A site built mostly from loops poses an awkward chemical problem. Its backbone groups and charged side chains are content in water, while the greasy side chains beside them favor burial, so a binder has to cover one kind of surface without stranding the other. The target here, an RHS repeat-associated core domain-containing protein from Actinomycetota, offers such a site, flanked by bits of helix and strand.

Target sequence: MDDLYTRSGRLLQRSGYDLHSRSGRYLGRLQGGKVFDPDGRYCGTLVGDRIVYRTVDSAARGTVTTAPPCPPGTGPNRNGCALWGIEPPFGD

The starting design is a helical minibinder of 89 residues: SKKKRKKLIKKKKKKVKKLKLSKYIKKIADEIYDNLKHVAKNDDDIENLEYNVDEAVSAIKKISKSKASKKFIKLLKKSVKEFIKVIKQ

Folding the sequences together gives this model.
């Protein structure tokens, strides 16, 4: 299970195609290199180990999904990166 | 210097406004130029910048063939070369 990070370096927990926040809240599903929230709305694009929001990708839509919460992650956040894009809308 | 980089980005964004881009393409352009403000923390950021520009150009070509978009692509490539020169000073 390999962790992912937002553009700014916030930890995201990955289990297969499902993403959870550091606290274990379900964020959505990774499909075709893009993340869609539980309602199928675009949240970000996977580039390397980072999720970045890109307006050019924002018309994409996914399926409705669900997963239970997971245990909190203990890994550190990372530094931000210079990848083109904006911080994904994974909550405050 | 950060101040030189911010001034260059501001100058280039003014040129982008003159290109009569659609609102959607203009939002993408602003997104790209705003990202340049965060580059030059290290040499890896410079290499990623060149890669990011190629990605951005490819993405814009997929969604628009307009004369304005082609001009933006040329402006973007010039802007990045000039920005890299400023970083390396």
């Amino acid at each position: 299970m390999d962790d992912l990070y937002t553009r700014s370096g916030r930890l995201l927990q990955r289990s297969g195609y499902d993403l959870h926040s550091r606290s274990g809240r379900y964020l959505g599903r990774l499909q075709g290199g893009k993340v869609f929230d539980p309602d199928g709305r675009y949240c970000g694009t996977l580039v390397g180990d980072r999720i970045v929001y890109r307006t050019v990708d924002s018309a994409a839509r996914g399926t409705v999904t669900t997963a239970p919460p997971c245990p909190p992650g203990t890994g550190p956040n990372r530094n931000g990166c210079a990848l083109w894009g904006i911080e994904p809308p994974f909550g405050d | 210097s950060k101040k030189k980089r911010k001034k260059l980005i501001k100058k280039k964004k003014k040129k982008v406004k003159k290109l009569k881009l659609s609102k959607y393409i203009k939002k993408i352009a602003d997104e790209i130029y705003d990202n340049l403000k965060h580059v030059a923390k290290n040499d890896d950021d410079i290499e990623n910048l060149e890669y990011n520009v190629d990605e951005a150009v490819s993405a814009i070509k997929k969604i628009s063939k307009s004369k304005a978009s082609k001009k933006f692509i040329k402006l973007l490539k010039k802007s990045v070369k000039e920005f890299i020169k400023v970083i390396k000073q």

Every structure and outcome here comes from prediction, and no binding was measured. Each design edits the running best and is compared with it. At first that is the starting design, which cannot be placed on the target with confidence.

## Design 1: positions 24 and 35

With Y to K at position 24 and N to D at position 35, predicted binding is reduced. Both edits put charge on the binder's second helix, and one removes an aromatic ring. Neither version docks reliably, so contacts cannot explain the drop.

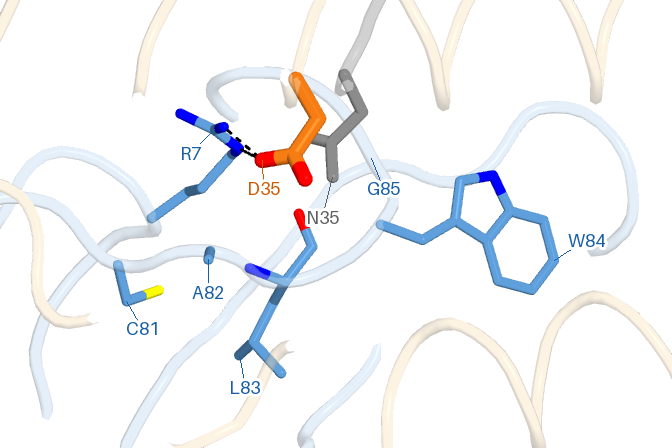
N to D at binder position 35 near target R7 and C81 through G85, with the old side chain gray, the new one orange and the target blue. Throughout, dashed lines are the polar contacts of just the one model drawn; the text follows the consensus of the predictions, so the two can differ.

## Design 2: positions 27 and 35

Pairing K to Q at position 27 with N to D at position 35 also scores below the start. The second helix becomes more negative, and how it meets the target remains uncertain.

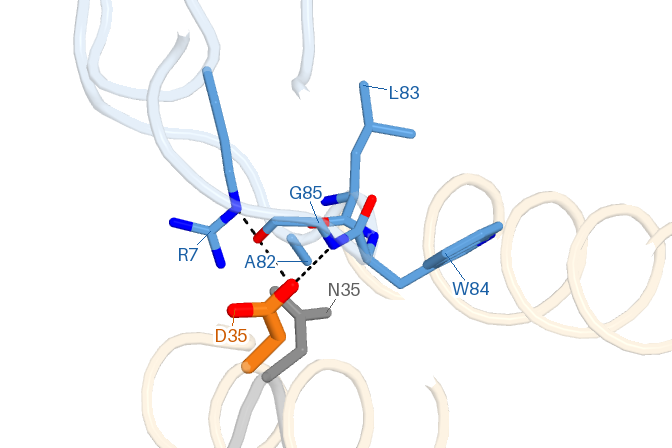
N to D at binder position 35, with target R7 and A82 through G85.

## Design 3: positions 35 and 52

N to D at position 35 plus N to S at position 52, on the third helix, is predicted to be damaging. There is still no dependable placement. The recurring D35 is a suspect, but each time it has come with another edit.

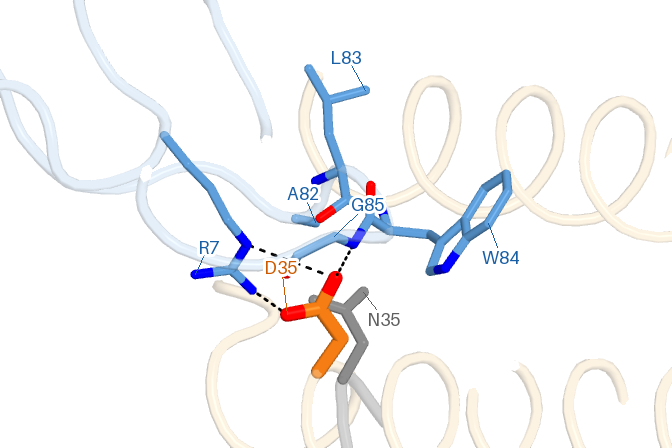
N to D at binder position 35, beside target R7, A82, L83, W84 and G85.

## Design 4: position 38

H to F at position 38 leaves predicted binding essentially unchanged. A nonpolar ring on the second helix does not by itself settle the binder onto the target, and the start remains the running best.

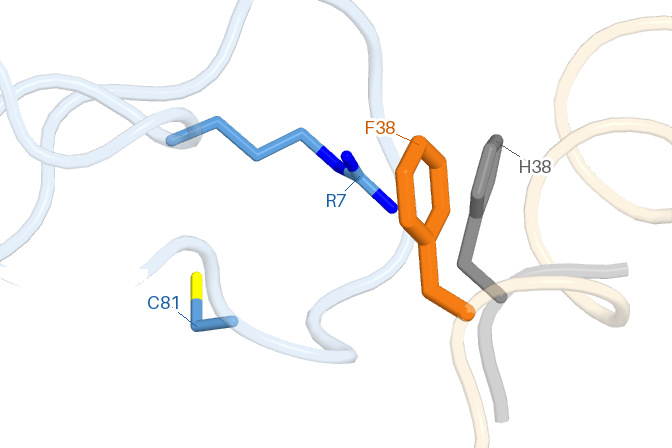
H to F at binder position 38, with target R7 and C81.

## Design 5: positions 34 and 35

With D to E at position 34 and N to S at position 35, the modelled interface improves. A credible complex appears, in which the binder's E34 grazes target R7 and I86, and its S35 lies lightly against R7, A82, L83 and W84. A small serine may fit more easily beside this loop, though the edits cannot be credited separately. Both carry forward in the new running best.

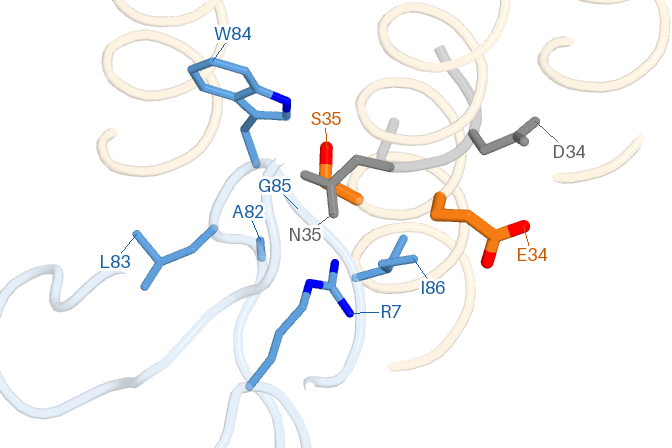
N to S at binder position 35 and D to E at position 34, with target R7 and A82 through I86.

## Design 6: positions 34 and 52

E to F at position 34 together with N to R at position 52 sharply reduces predicted binding. The binder loses its defined placement. Its E34 had only brushed the target, but N52 had hydrogen bonded to the backbone of target A82 and rested against L83 and W84. A long arginine may not fit that niche, although the new phenylalanine could also be responsible.

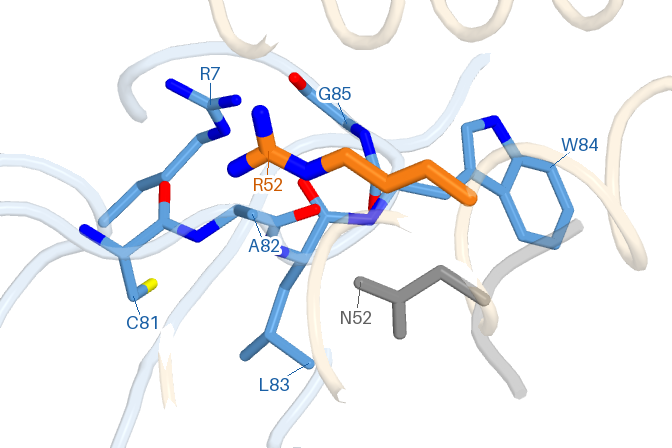
N to R at binder position 52, overlaid on the earlier pose, with target R7 and C81 through G85.

## Design 7: positions 28 and 31

The design with I to V at position 28 and E to L at position 31 scores far below the running best. It no longer docks convincingly. The binder's I28 had made only glancing contact with target T55 and W84, whereas E31 had hydrogen bonded to both, including the T55 backbone, and packed against T55 and I86. Leucine cannot form those bonds, which makes it the likelier cause.

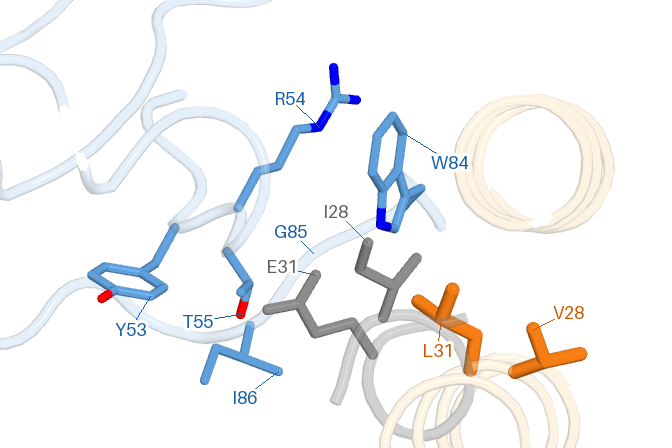
E to L at binder position 31 and I to V at position 28, overlaid on the earlier pose, with target Y53 through T55 and W84 through I86.

## Design 8: positions 31 and 55

E to V at position 31 with E to Q at position 55 is predicted to be highly damaging. Again the placement becomes uncertain. Valine cannot replace the hydrogen bonds of E31. On the third helix, the binder's E55 had lain against target W84 and formed a salt bridge with R54, which neutral glutamine cannot do. Either loss could matter.

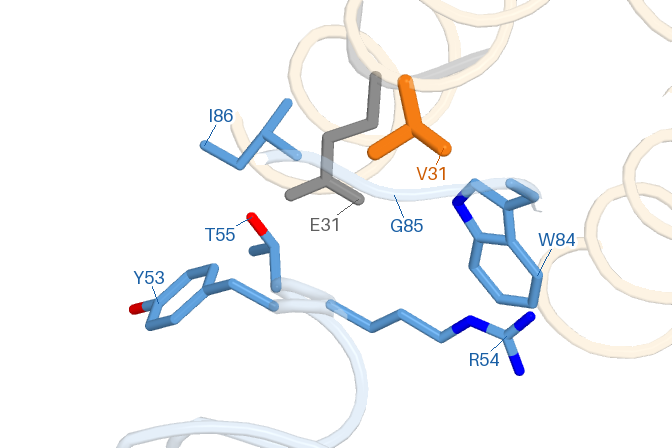
E to V at binder position 31, overlaid on the earlier pose, with target Y53 through T55 and W84 through I86.

## Design 9: position 24

Y to I at position 24 greatly improves predicted binding. The tyrosine packed against target T55, while isoleucine contacts both T55 and V56. Elsewhere, the binder's I28 settles against target W84 and its N48 against L83. A compact, branched hydrocarbon seems to suit this small helical patch and let the rest of the binder sit closer. This becomes the running best.

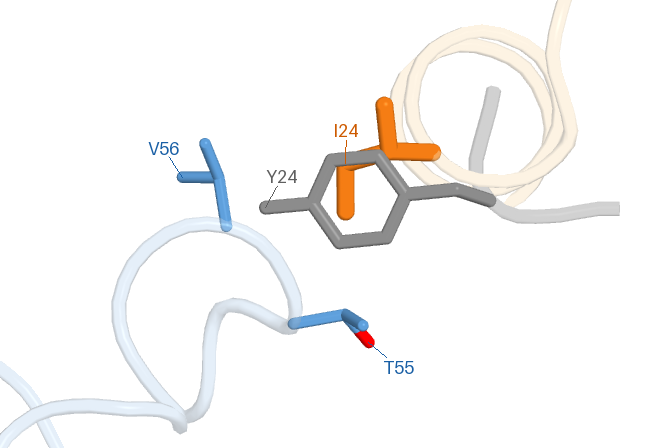
Y to I at binder position 24, with target T55 and V56.

## Design 10: positions 38 and 45

Combining H to F at position 38 with D to G at position 45 is predicted to be advantageous. The histidine had packed and hydrogen bonded with target R7; phenylalanine instead lies across G80, C81 and A82. In the binder's loop, G45 barely reaches target A82, giving up the packing and backbone hydrogen bond of D45. The binder's V39 also leaves A82, but its S35 gains packing there and hydrogen bonds to R7 and the A82 backbone.

F38 made no clear difference in design 4, so it may need an established interface, or the glycine may supply the benefit. Both edits join the running best.

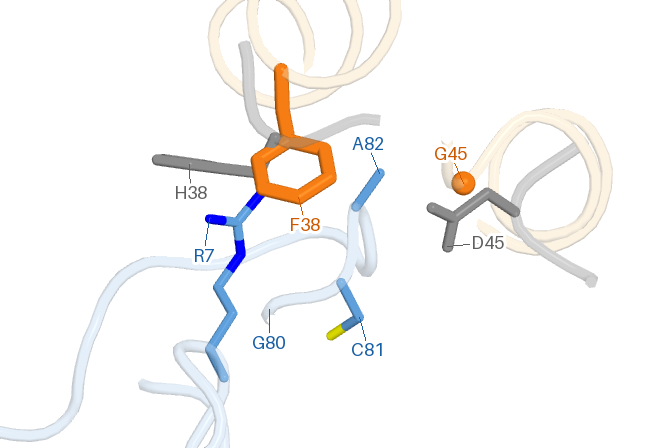
H to F at binder position 38 and D to G at position 45, with target R7, G80, C81 and A82.

## Design 11: position 27

K to Q at position 27 is predicted to be tolerated, with no clear gain. Both side chains rest against target T55, suggesting that this contact does not need a charge. The running best keeps K27.

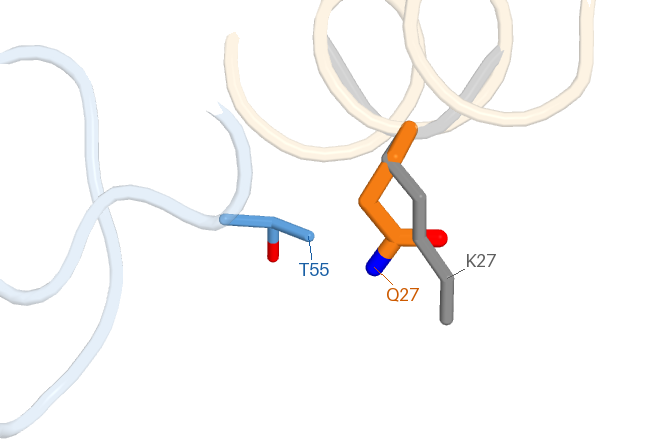
K to Q at binder position 27, with target T55.

## Design 12: position 44

After D to E at position 44, the modelled interface deteriorates severely. This binder loop residue goes from skimming target G80 to skimming N79 and A82, which explains little. Farther away, the binder's E31 gains packing with target R54, T55 and G85, but I24 loses V56, and I28 loses V56 and W84. The longer side chain may shift the whole binder.

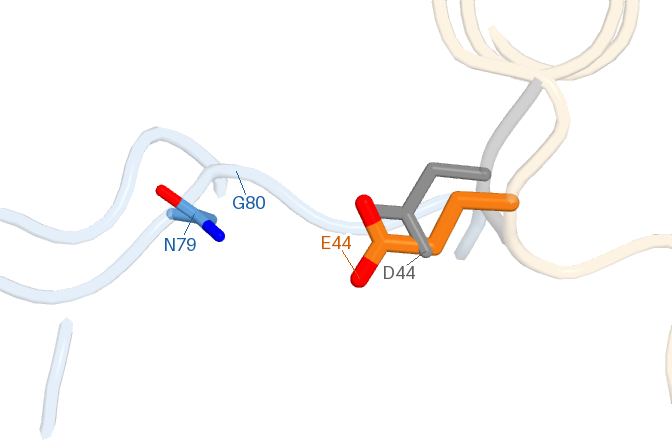
D to E at binder position 44, with target N79 and G80.

## Design 13: position 56

A to M at position 56 scores far below the running best. Both residues pack against target W84 from the third helix, but methionine probably needs too much room. The binder's I24 loses target V56, S35 loses packing with A82, and N48 loses its bond to the A82 backbone. New contacts from binder E31 to T55 and binder A59 to V56 do not compensate.

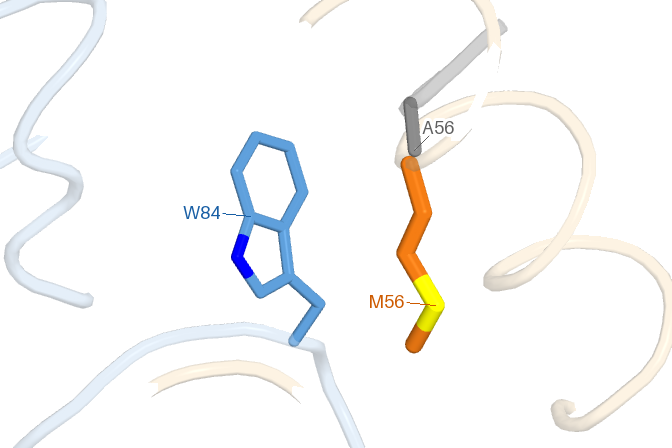
A to M at binder position 56, with target W84.

## Design 14: positions 59 and 63

With A to D at position 59 and I to V at position 63, predicted binding is strongly reduced. The binder's A59 had packed against target W84; aspartate now brings a charge against both W84 and V56, plausibly a costly burial. Position 63 still touches V56 with a smaller side chain, and may share the blame. The binder's E31 gains contacts with target R54 and G85 but loses its hydrogen bond to W84, while I24 and I28 lose V56 and W84 respectively.

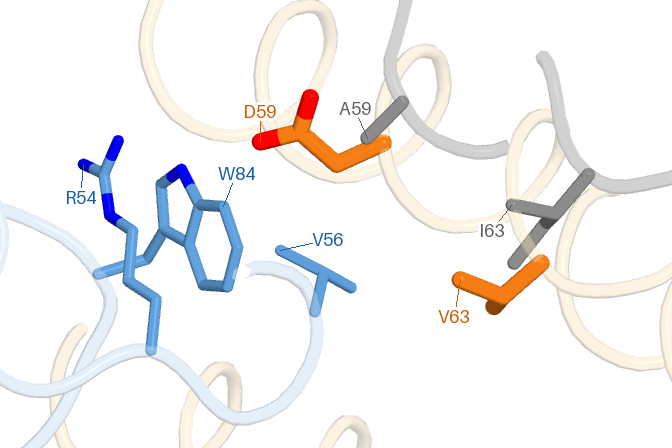
A to D at binder position 59 and I to V at position 63, with target R54, V56 and W84.

## Design 15: positions 27 and 31

K to M at position 27 alongside E to I at position 31 is predicted to be very damaging. No reliable complex remains. The binder's K27 had simply rested on target T55, while E31 had hydrogen bonded to T55 and W84. Every nonpolar replacement of E31 has now unsettled the binder, which points to those bonds, though each came with a second edit.

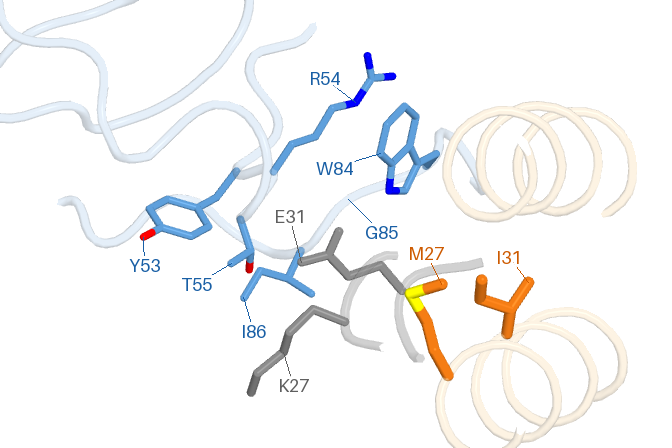
E to I at binder position 31 and K to M at position 27, overlaid on the earlier pose, with target Y53 through T55 and W84 through I86.

## Design 16: positions 35 and 44

S to D at position 35 and D to T at position 44 together cause a large drop in predicted binding. Serine had hydrogen bonded to target R7 and the backbone of A82 and L83. Aspartate forms a salt bridge with R7 and packs against A82 and L83, but keeps only the L83 backbone bond. The binder's T44 just brushes target A82, rather than G80. Meanwhile its N48 loses packing with A82 and L83, and Y51 loses V47. Either edit could be disturbing the fit.

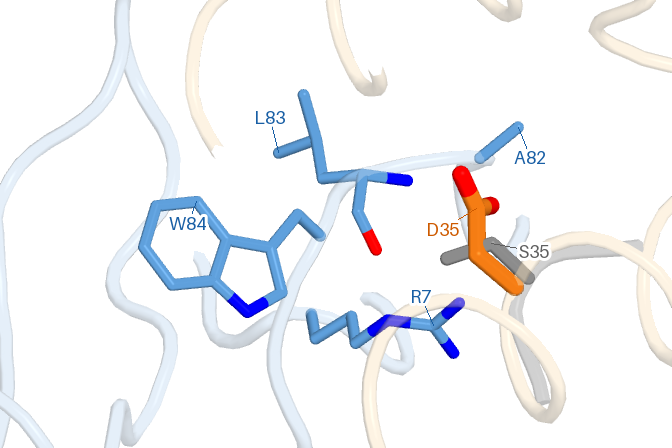
S to D at binder position 35, with target R7, A82, L83 and W84.

## Design 17: position 32

With I to L at position 32, predicted binding is improved. Both isomers pack against target W84, and the binder's neighboring E31 gains contact with G85. Leucine branches farther from the backbone and favors helices, so it may fit the tryptophan more comfortably. The edit is carried into the running best.

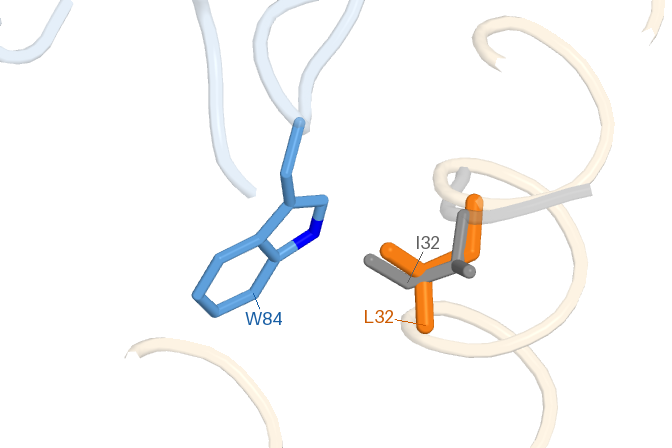
I to L at binder position 32, with target W84.

## Design 18: position 35

S to D at position 35, on its own, scores far below the running best. Aspartate gains a salt bridge to target R7, packing with L83 and W84, and a bond to the W84 backbone, but gives up serine's bonds to the A82 and L83 backbone. The binder's N48 also loses its A82 hydrogen bond and L83 packing. The salt bridge apparently cannot pay for crowding a charge against this loop, a reading consistent with design 16.

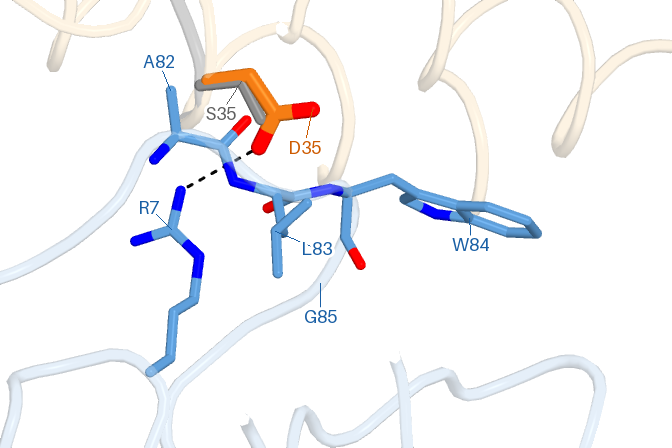
S to D at binder position 35, with target R7 and A82 through G85.

## What the target asks of a binder

The overall best is design 17, which scores far above the start and has a confidently modelled interface. It carries I24, L32, E34, S35, F38 and G45.

Final sequence: SKKKRKKLIKKKKKKVKKLKLSKIIKKIADELYESLKFVAKNDDGIENLEYNVDEAVSAIKKISKSKASKKFIKLLKKSVKEFIKVIKQ

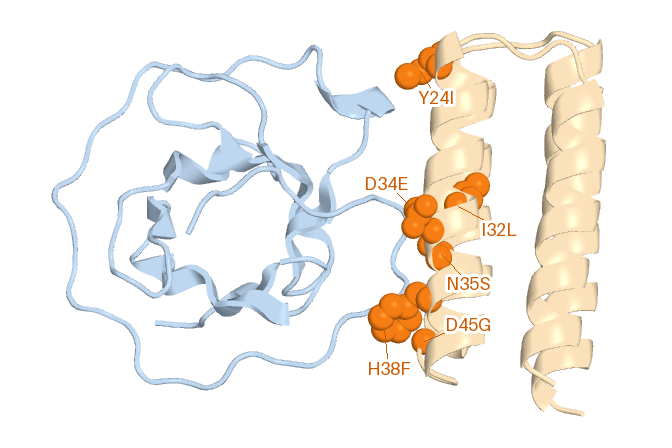
The final complex, with the target pale blue, the binder pale orange and side chains that differ from the start as orange spheres.

The predictions favor a close-fitting pocket around target W84, lined by binder I28, L32, N52, E55, A56 and A59, with positions 56 and 59 kept small and nonpolar. On either side, they favor compact binder I24 against target T55 and V56, and F38 over G80 through A82, accompanied by G45. The binder's Y51 covers target V47 and L83, while position 27 accepts lysine or glutamine.

The favored polar contacts are binder E31 to target T55 and W84, binder E55 to target R54, and the small, neutral S35, N48 and N52 to the backbone of the target's A82 to W84 loop. The predictions argue against aspartate at binder position 35, added bulk at 56 and lengthening D44 to glutamate. Less certainly, because those edits came in pairs, they also discourage nonpolar residues at 31, arginine at 52 and a charge at 59.